# Tuning a minibinder against a PfkB-family carbohydrate kinase

The target was a PfkB domain-containing carbohydrate kinase from Pseudomonadota, and the starting design was a 75-residue minibinder.

Target sequence: MSHDVSVVGLYILDVLGRPVDAIPPGGNVEFIDEIRLTVAGTAGGTVVDLAKLGLNCLAVGAVGDDEKADFVIATLQRFGVDTAQMQRLKGVPTSASILNIRHNGDRPALHARGASDHFEIVGQCAGCSAGAADHPSWRNWSSGQA

Starting design: GSKTYTAVVIPGSPPFAYNKKAKALLIRYDKDDGKLEVQPVDAVIKKNPDDPNTVLLELYDDGELVATLTIPLPQ

Here is the predicted structure of the unmutated complex.
Amino acid sequence: MSHDVSVVGLYILDVLGRPVDAIPPGGNVEFIDEIRLTVAGTAGGTVVDLAKLGLNCLAVGAVGDDEKADFVIATLQRFGVDTAQMQRLKGVPTSASILNIRHNGDRPALHARGASDHFEIVGQCAGCSAGAADHPSWRNWSSGQA
Amino acid sequence: GSKTYTAVVIPGSPPFAYNKKAKALLIRYDKDDGKLEVQPVDAVIKKNPDDPNTVLLELYDDGELVATLTIPLPQ
Repeated sequence: MSHDVSVVGLYILDVLGRPVDAIPPGGNVEFIDEIRLTVAGTAGGTVVDLAKLGLNCLAVGAVGDDEKADFVIATLQRFGVDTAQMQRLKGVPTSASILNIRHNGDRPALHARGASDHFEIVGQCAGCSAGAADHPSWRNWSSGQA
Repeated sequence: GSKTYTAVVIPGSPPFAYNKKAKALLIRYDKDDGKLEVQPVDAVIKKNPDDPNTVLLELYDDGELVATLTIPLPQ
């Protein structure tokens, strides 16, 4: 089987709620218009876009062995993306974010690290002897936000 | 804080030859400000001497290493 491209990187599940301007205090319940699930991550978004442009794409990344992973894989397949190289990692959840979309369009996020966070690129100068000094886990290039 | 997410678009599909350059695109995306940067790079896949269950994807710009990804090998 041949592919035009392979897309390597972060594949996550986004759970989007709209509108959410604030989390209600206590145990209160607020009603919103929509909750959606989408495949995201820089690689996830890129591979879907390239598939929509007509390229034969292979997704390369990691998900957990959970229901979130089932959604991510099925969604990629629905767009015609080959998922044979998506790894299902035991013992870790699929990486996911909750996006609280405000009326003004802002999208503050809560991110739960998981399988795809192990694929993250280690630094822009990883070959400049500044590579990971401990476990060969990958890290986000930013320390301030999930 | 800002978060930069990375993806690599490599022509073709596995198996890739070890130690052979291929033209690829390095994509960086800052989720907080929406900036997307695309950088042409040379990609080289190498065995990971520290973990035989992974390979290293090294990305070079004009001969300078700019990023390395660790990719688990499939079962």

The binder's first strand paired with a target strand: its Val8, Ile10 and Gly12 made backbone hydrogen bonds along the target's Asp4, Ser6 and Val8. Binder Ala7 and Ile27 rested against the helix carrying target Thr42, while Val9 met target Val5, Val7 and Leu50. The binder's fifth strand lay along the target loop from Phe119 to Val122.

All structures and binding outcomes here were computational predictions, and none was measured. Each design was built from, and compared with, the best so far, called the baseline.

## 1. P11Y

With P11Y, the modelled interface deteriorated sharply. Binder Pro11, in the first strand, had only grazed target Asp4 and Val5, but the tyrosine variant could not be placed reliably. Proline may have shaped the backbone between the hydrogen-bonding Ile10 and Gly12, or tyrosine may have been too bulky.

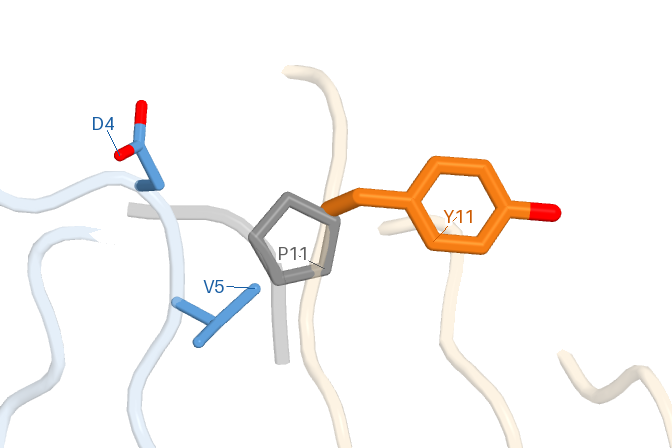
P11Y laid onto the earlier pose near target Asp4 and Val5, with the old side chain gray, the new one orange and target residues blue. The close-ups each come from a single predicted structure, whose polar contacts are dashed; a bond that most other predictions lack is treated as absent in the text.

## 2. S13A

S13A left the modelled interface about the same. In the binder loop after the first strand, Ser13 had touched and hydrogen-bonded to target His3. Alanine kept the contact without the bond as the binder moved, suggesting that the hydroxyl was dispensable.

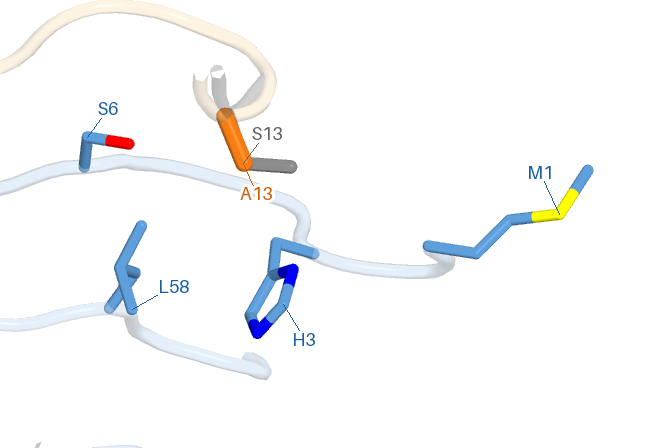
S13A with target Met1, His3, Ser6 and Leu58.

## 3. A7D/T68S

The modelled interface deteriorated with A7D/T68S. Like alanine, binder Asp7 sat against target Thr42 and Ala43, and it added a hydrogen bond to Thr46. Binder Ser68 preserved threonine's backbone bond to target Val122. In the altered pose, binder Tyr5 reached target Thr42, but Ile27 left Thr46. Burying a charge against the helix may have cost more than the new bond repaid, although neither mutation was tested alone.

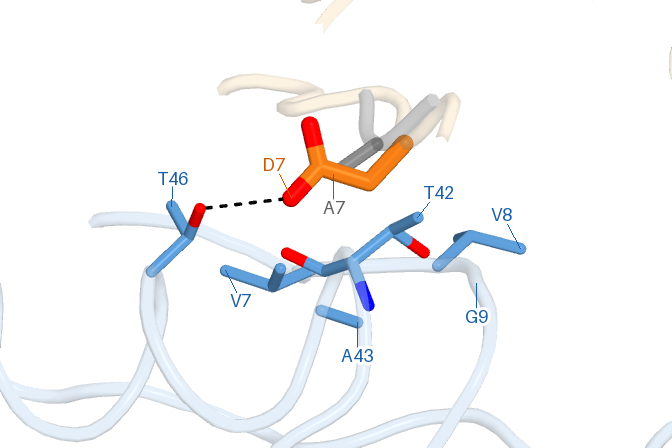
A7D with target Val8, Thr42, Ala43 and Thr46.

## 4. Y5N

Y5N improved the modelled interface and became the baseline. In the binder's N-terminal loop, Tyr5 had leaned against target Leu10. With asparagine, the binder repositioned and this residue made a backbone hydrogen bond to target Thr42. The smaller side chain probably let the loop settle against the helix.

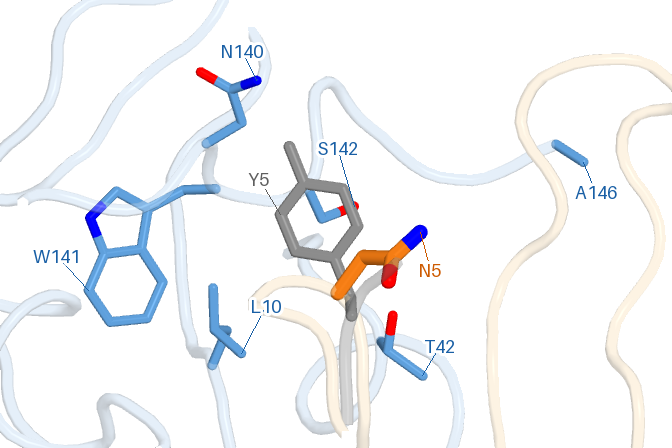
Y5N with target Leu10, Thr42 and Trp141.

## 5. A7L/A67S

A7L/A67S brought a large deterioration in the modelled interface, and no dependable binding arrangement emerged. Binder Ala7 had fitted against target Thr42 and Ala43, whereas Ala67, in the fifth strand, had just brushed Ile121. Crowding by leucine was the likelier cause. Both larger residues tried at position 7 fared poorly, though each came with a second mutation.

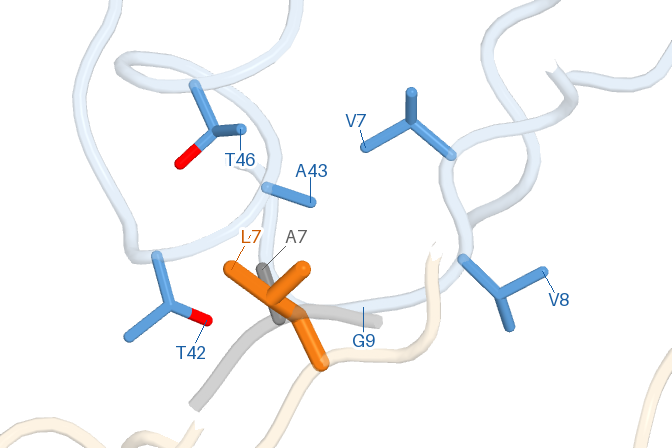
A7L with target Val8, Thr42, Ala43 and Thr46.

## 6. Y29W/D50R

The modelled interface held steady with Y29W/D50R. On the binder's second strand, tryptophan skimmed target Thr42 just as tyrosine had. Binder Arg50 brushed target Cys128 from a loop where aspartate had made no lasting contact. The binder moved, but both positions remained peripheral.

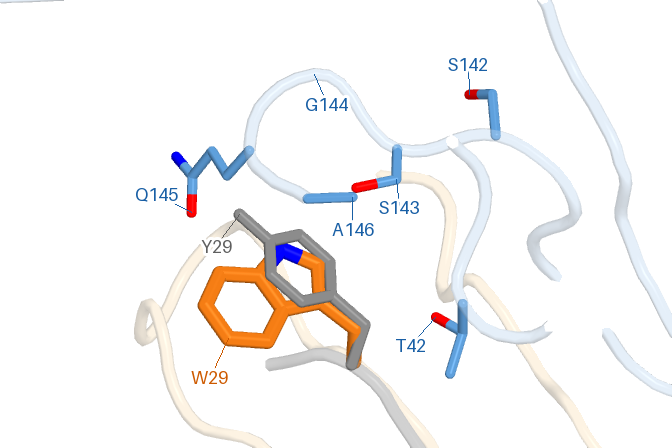
Y29W with target Thr42, Ser142 and Gln145.

## 7. L69D

With L69D the modelled interface improved, and the mutation joined Y5N in the baseline. Binder Leu69, in the fifth strand, had lain loosely near target Val8, Phe119, Glu120 and Ile121. Aspartate sat against Ile121, and the binder resettled so that Pro72 met target Gly61 and Leu73 met Val60 and Gln85. A carboxylate is no natural partner for isoleucine, so the benefit probably came indirectly, through the placement of the binder's C-terminal tail.

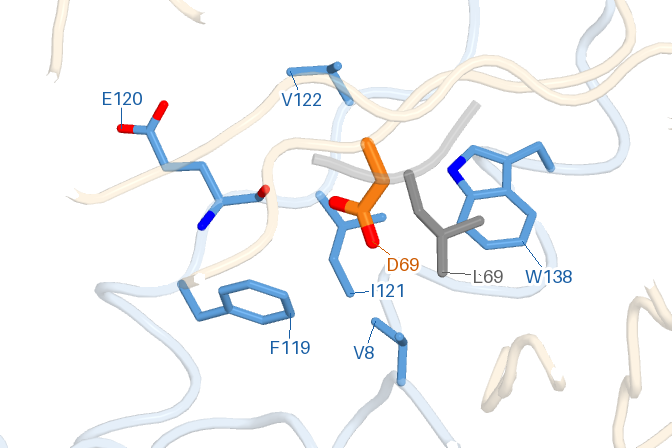
L69D with target Val8, Phe119, Glu120 and Ile121.

## 8. L26V/D30Y

L26V/D30Y made the modelled interface deteriorate greatly. Neither of these second-strand binder residues had been in steady contact with the target. Val26 now touched target Trp141, while Tyr30 found no partner. The displaced binder gained a backbone bond from Thr6 to target Thr42 and a contact from Val9 to target Val7, but its tail left Gly61, Val60 and Gln85. That loss may have contributed, but blame could not be assigned to either mutation.

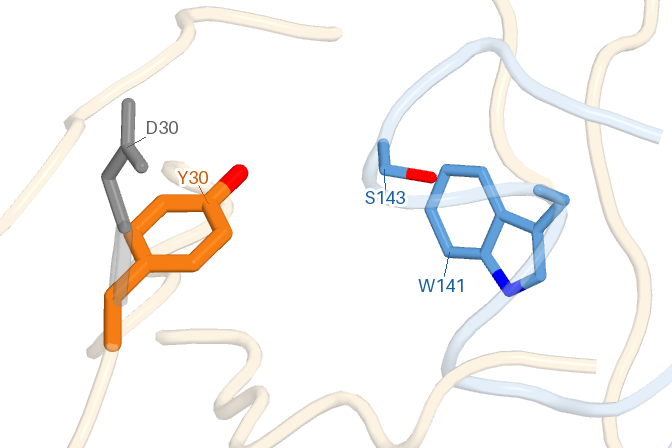
D30Y with target Trp141 and Ser143.

## 9. L73V

Shortening a binder tail residue with L73V caused the modelled interface to deteriorate. Leucine had reached target Val60 and Gln85, whereas valine held neither, and binder Pro72 also lost target Gly61. With the overall pose unchanged, this pointed to a need for leucine's longer hydrophobic reach.

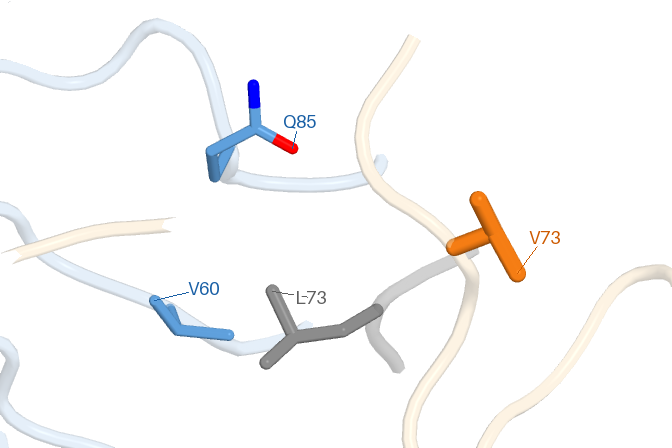
L73V with target Val60 and Gln85.

## 10. D69Q

The modelled interface deteriorated under D69Q. Binder Gln69 lay against target Phe119, where aspartate had met Ile121. As the binder moved, Val9 gained target Val7 and Thr68 made a backbone bond to Val122, but Pro72 lost Gly61 and Gln87, and Leu73 lost Val60. Polarity alone evidently did not reproduce aspartate's effect.

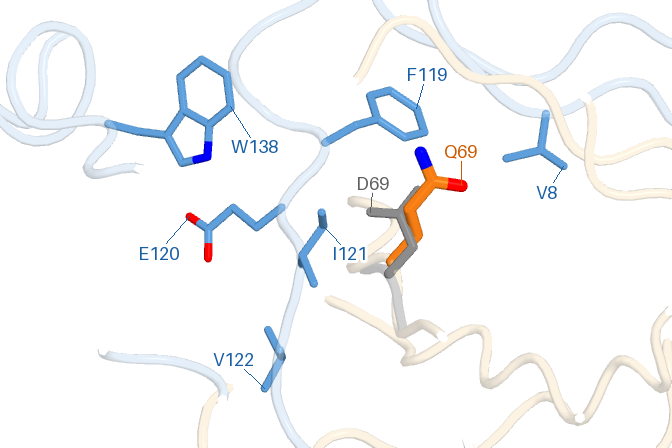
D69Q with target Phe119, Glu120 and Ile121.

## 11. P14L/F16Y

P14L/F16Y made little difference to the modelled interface. Binder Pro14 had rested on target Leu58 and Gln85; leucine instead touched Ser6 and made backbone hydrogen bonds to Ser6 and Gln85. In the same loop, Tyr16 gave up phenylalanine's faint contact with target Ser6. Binder Ser13 bonded to the backbone of target His3, while the tail slipped from Gly61 and Val60. Gains and losses apparently balanced.

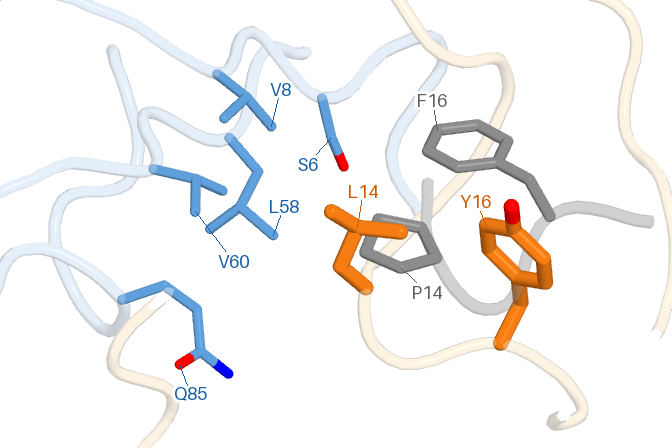
P14L/F16Y with target Ser6, Leu58 and Gln85.

## 12. E64K/D69I

With E64K/D69I, the modelled interface deteriorated. Binder position 64 stayed clear of the target with either charge, and Ile69 touched target Ile121 as aspartate had. Binder Thr6 gained Ile121 and Thr68 bonded to the Val122 backbone, but the tail came away from target Gly61, Val60 and Gln85. The resemblance to D69Q implicated position 69, without ruling out E64K.

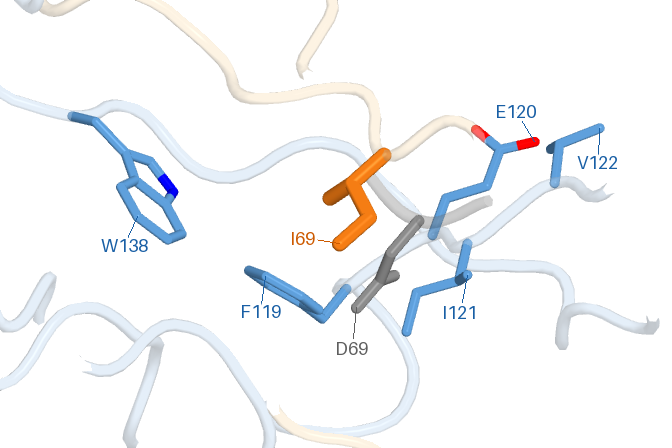
D69I with target Phe119, Ile121 and Val122.

## 13. L59I

The modelled interface was essentially unchanged by L59I. Neither leucine nor its isomer engaged the target from the binder's fourth strand. The backbone bond between binder Thr68 and target Val122 appeared here too, with no evident benefit.

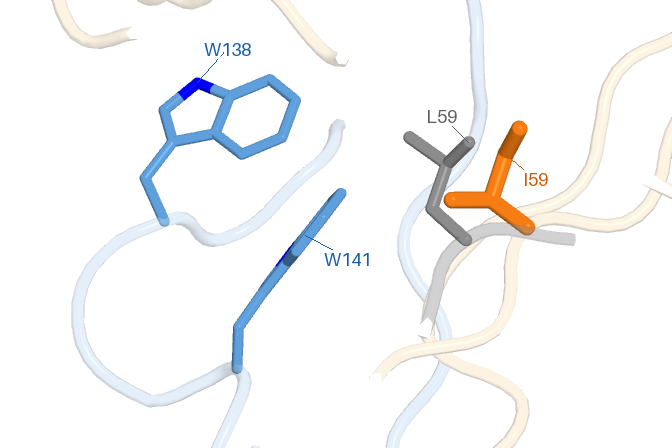
L59I with target Trp138 and Trp141.

## 14. L59F

L59F, by contrast, caused a steep deterioration in the modelled interface. Binder Phe59 made a glancing contact with target Ile121 that leucine had lacked, and in the changed pose Pro72 lost target Gly61 and Leu73 lost Gln85. Since isoleucine was tolerated, the aromatic ring may have disturbed the binder's own packing. The contacts alone did not explain so large a drop.

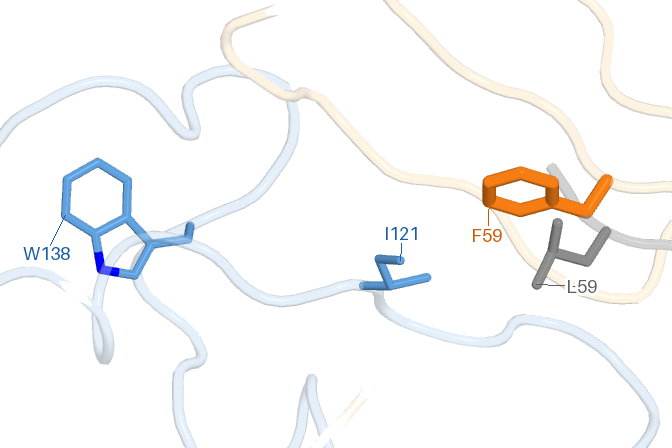
L59F with target Ile121 and Trp138.

## 15. E37V/P72L

E37V/P72L improved the modelled interface, and both mutations entered the baseline. Position 37, on the binder's third strand, stayed off the target. Binder Pro72 had touched target Gly61, Gln87 and Phe119; leucine kept only Gln87, while the repositioned binder brought Val9 against target Val7. Replacing proline may have relaxed the fifth strand, or valine, which favors strands, may have steadied the fold. Their effects were not separated.

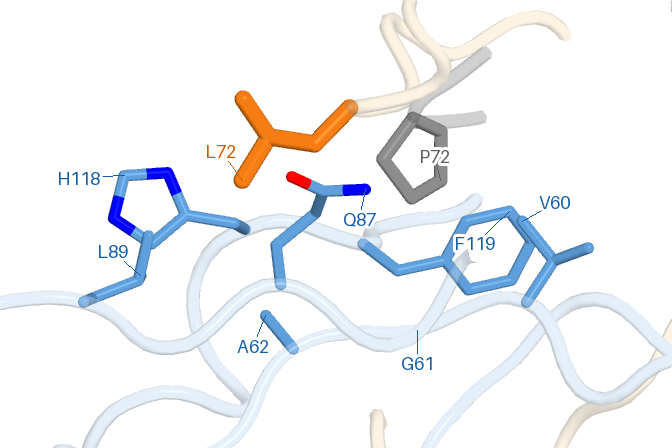
P72L with target Gly61, Gln87 and Phe119.

## 16. R28K

R28K had no clear effect on the modelled interface. On the binder's second strand, Arg28 had lain against target Trp138, as arginine's flat, charged end often does with aromatic rings. Lysine lost that contact, and binder Leu26 also left Trp138 as the pose changed, so this patch seemed to contribute little.

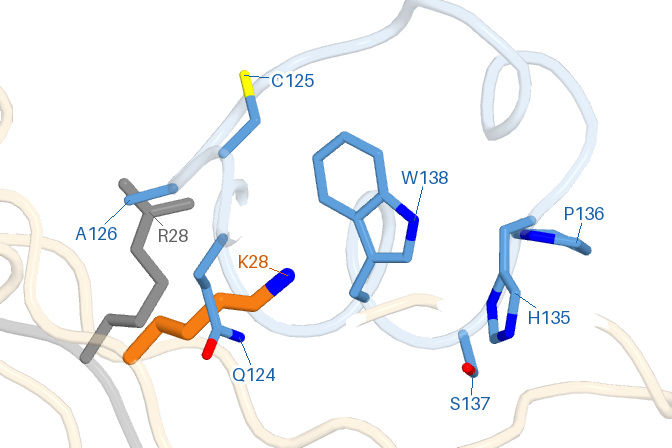
R28K with target His135, Pro136 and Trp138.

## 17. S2L

The modelled interface stayed much as it was with S2L. Near the binder's N-terminus, Ser2 had only brushed target His135. The binder moved, and leucine found no lasting partner for its hydrophobic side chain.

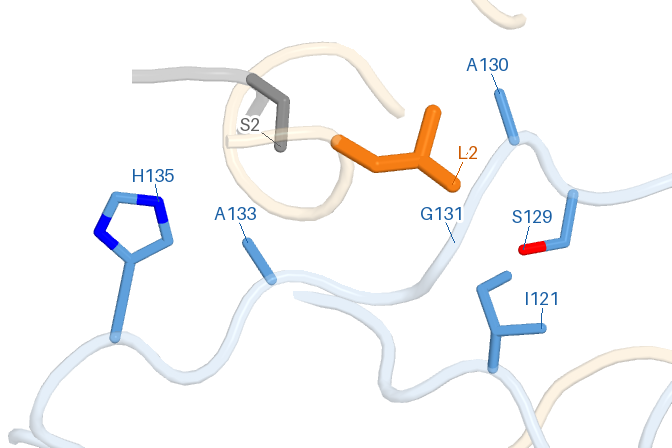
S2L with target Ile121, Ala133 and His135.

## 18. D61K/D69V

D61K/D69V led the modelled interface to deteriorate. Binder position 61, in the fourth strand, remained off the target. In this baseline, binder Asp69 had only skimmed target Phe119, Glu120 and Ile121, and valine pressed more firmly on Ile121. Binder Thr68 again bonded to the backbone of target Val122, but Leu73 lost Gln85 and Leu26 lost Trp138. Closer contact at position 69 seemed to come at the tail's expense, although D61K may also have contributed.

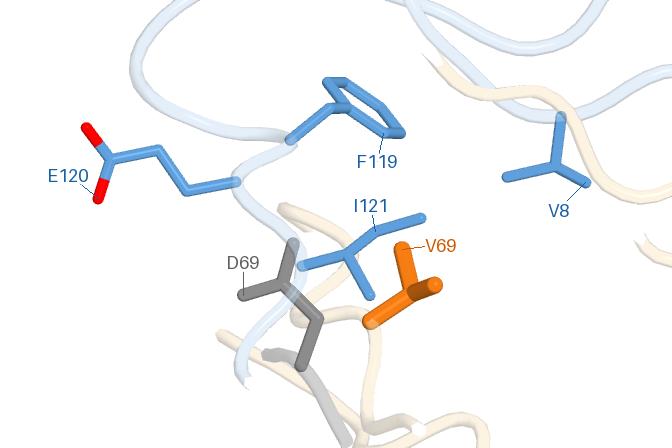
D69V with target Val8, Phe119, Glu120 and Ile121, the old binder laid onto the new pose.

## The resulting binder

The best design was design 15, carrying Y5N/E37V/L69D/P72L. Its modelled interface was confidently predicted and greatly improved over the start. It kept the original strand pairing, and its binder Lys3 formed a salt bridge with target Asp117.

Final design: GSKTNTAVVIPGSPPFAYNKKAKALLIRYDKDDGKLVVQPVDAVIKKNPDDPNTVLLELYDDGELVATDTILLPQ

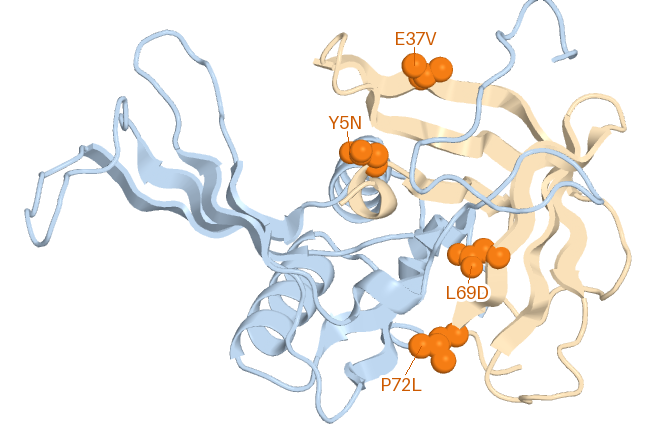
The whole final complex, with the target pale blue, the binder pale orange and side chains that differ from the start as orange spheres.

## What this target wants from a binder

The predictions favored a binder strand paired with target Asp4 to Val8 through the backbones of binder Val8, Ile10 and Gly12, with hydrophobic Val9 and Ile71 alongside. Near the target's Thr42 helix, they favored asparagine over tyrosine at binder position 5 and, more tentatively, a small alanine at 7.

At the other end, they favored a tail seated on target Val60, Gln85 and Gln87. Leucine at binder position 73 supplied the reach, and leucine at 72 helped or was at least tolerated alongside Val37. Aspartate at 69 outperformed leucine and the designs carrying glutamine, isoleucine or valine, probably by positioning that tail.

Binder positions 2, 13, 14, 16, 28, 29 and 50 tolerated the substitutions tried. The changes to avoid, by these predictions, were tyrosine for Pro11, phenylalanine at 59, valine at 73, the L26V/D30Y pair, and probably bulk or charge at 7.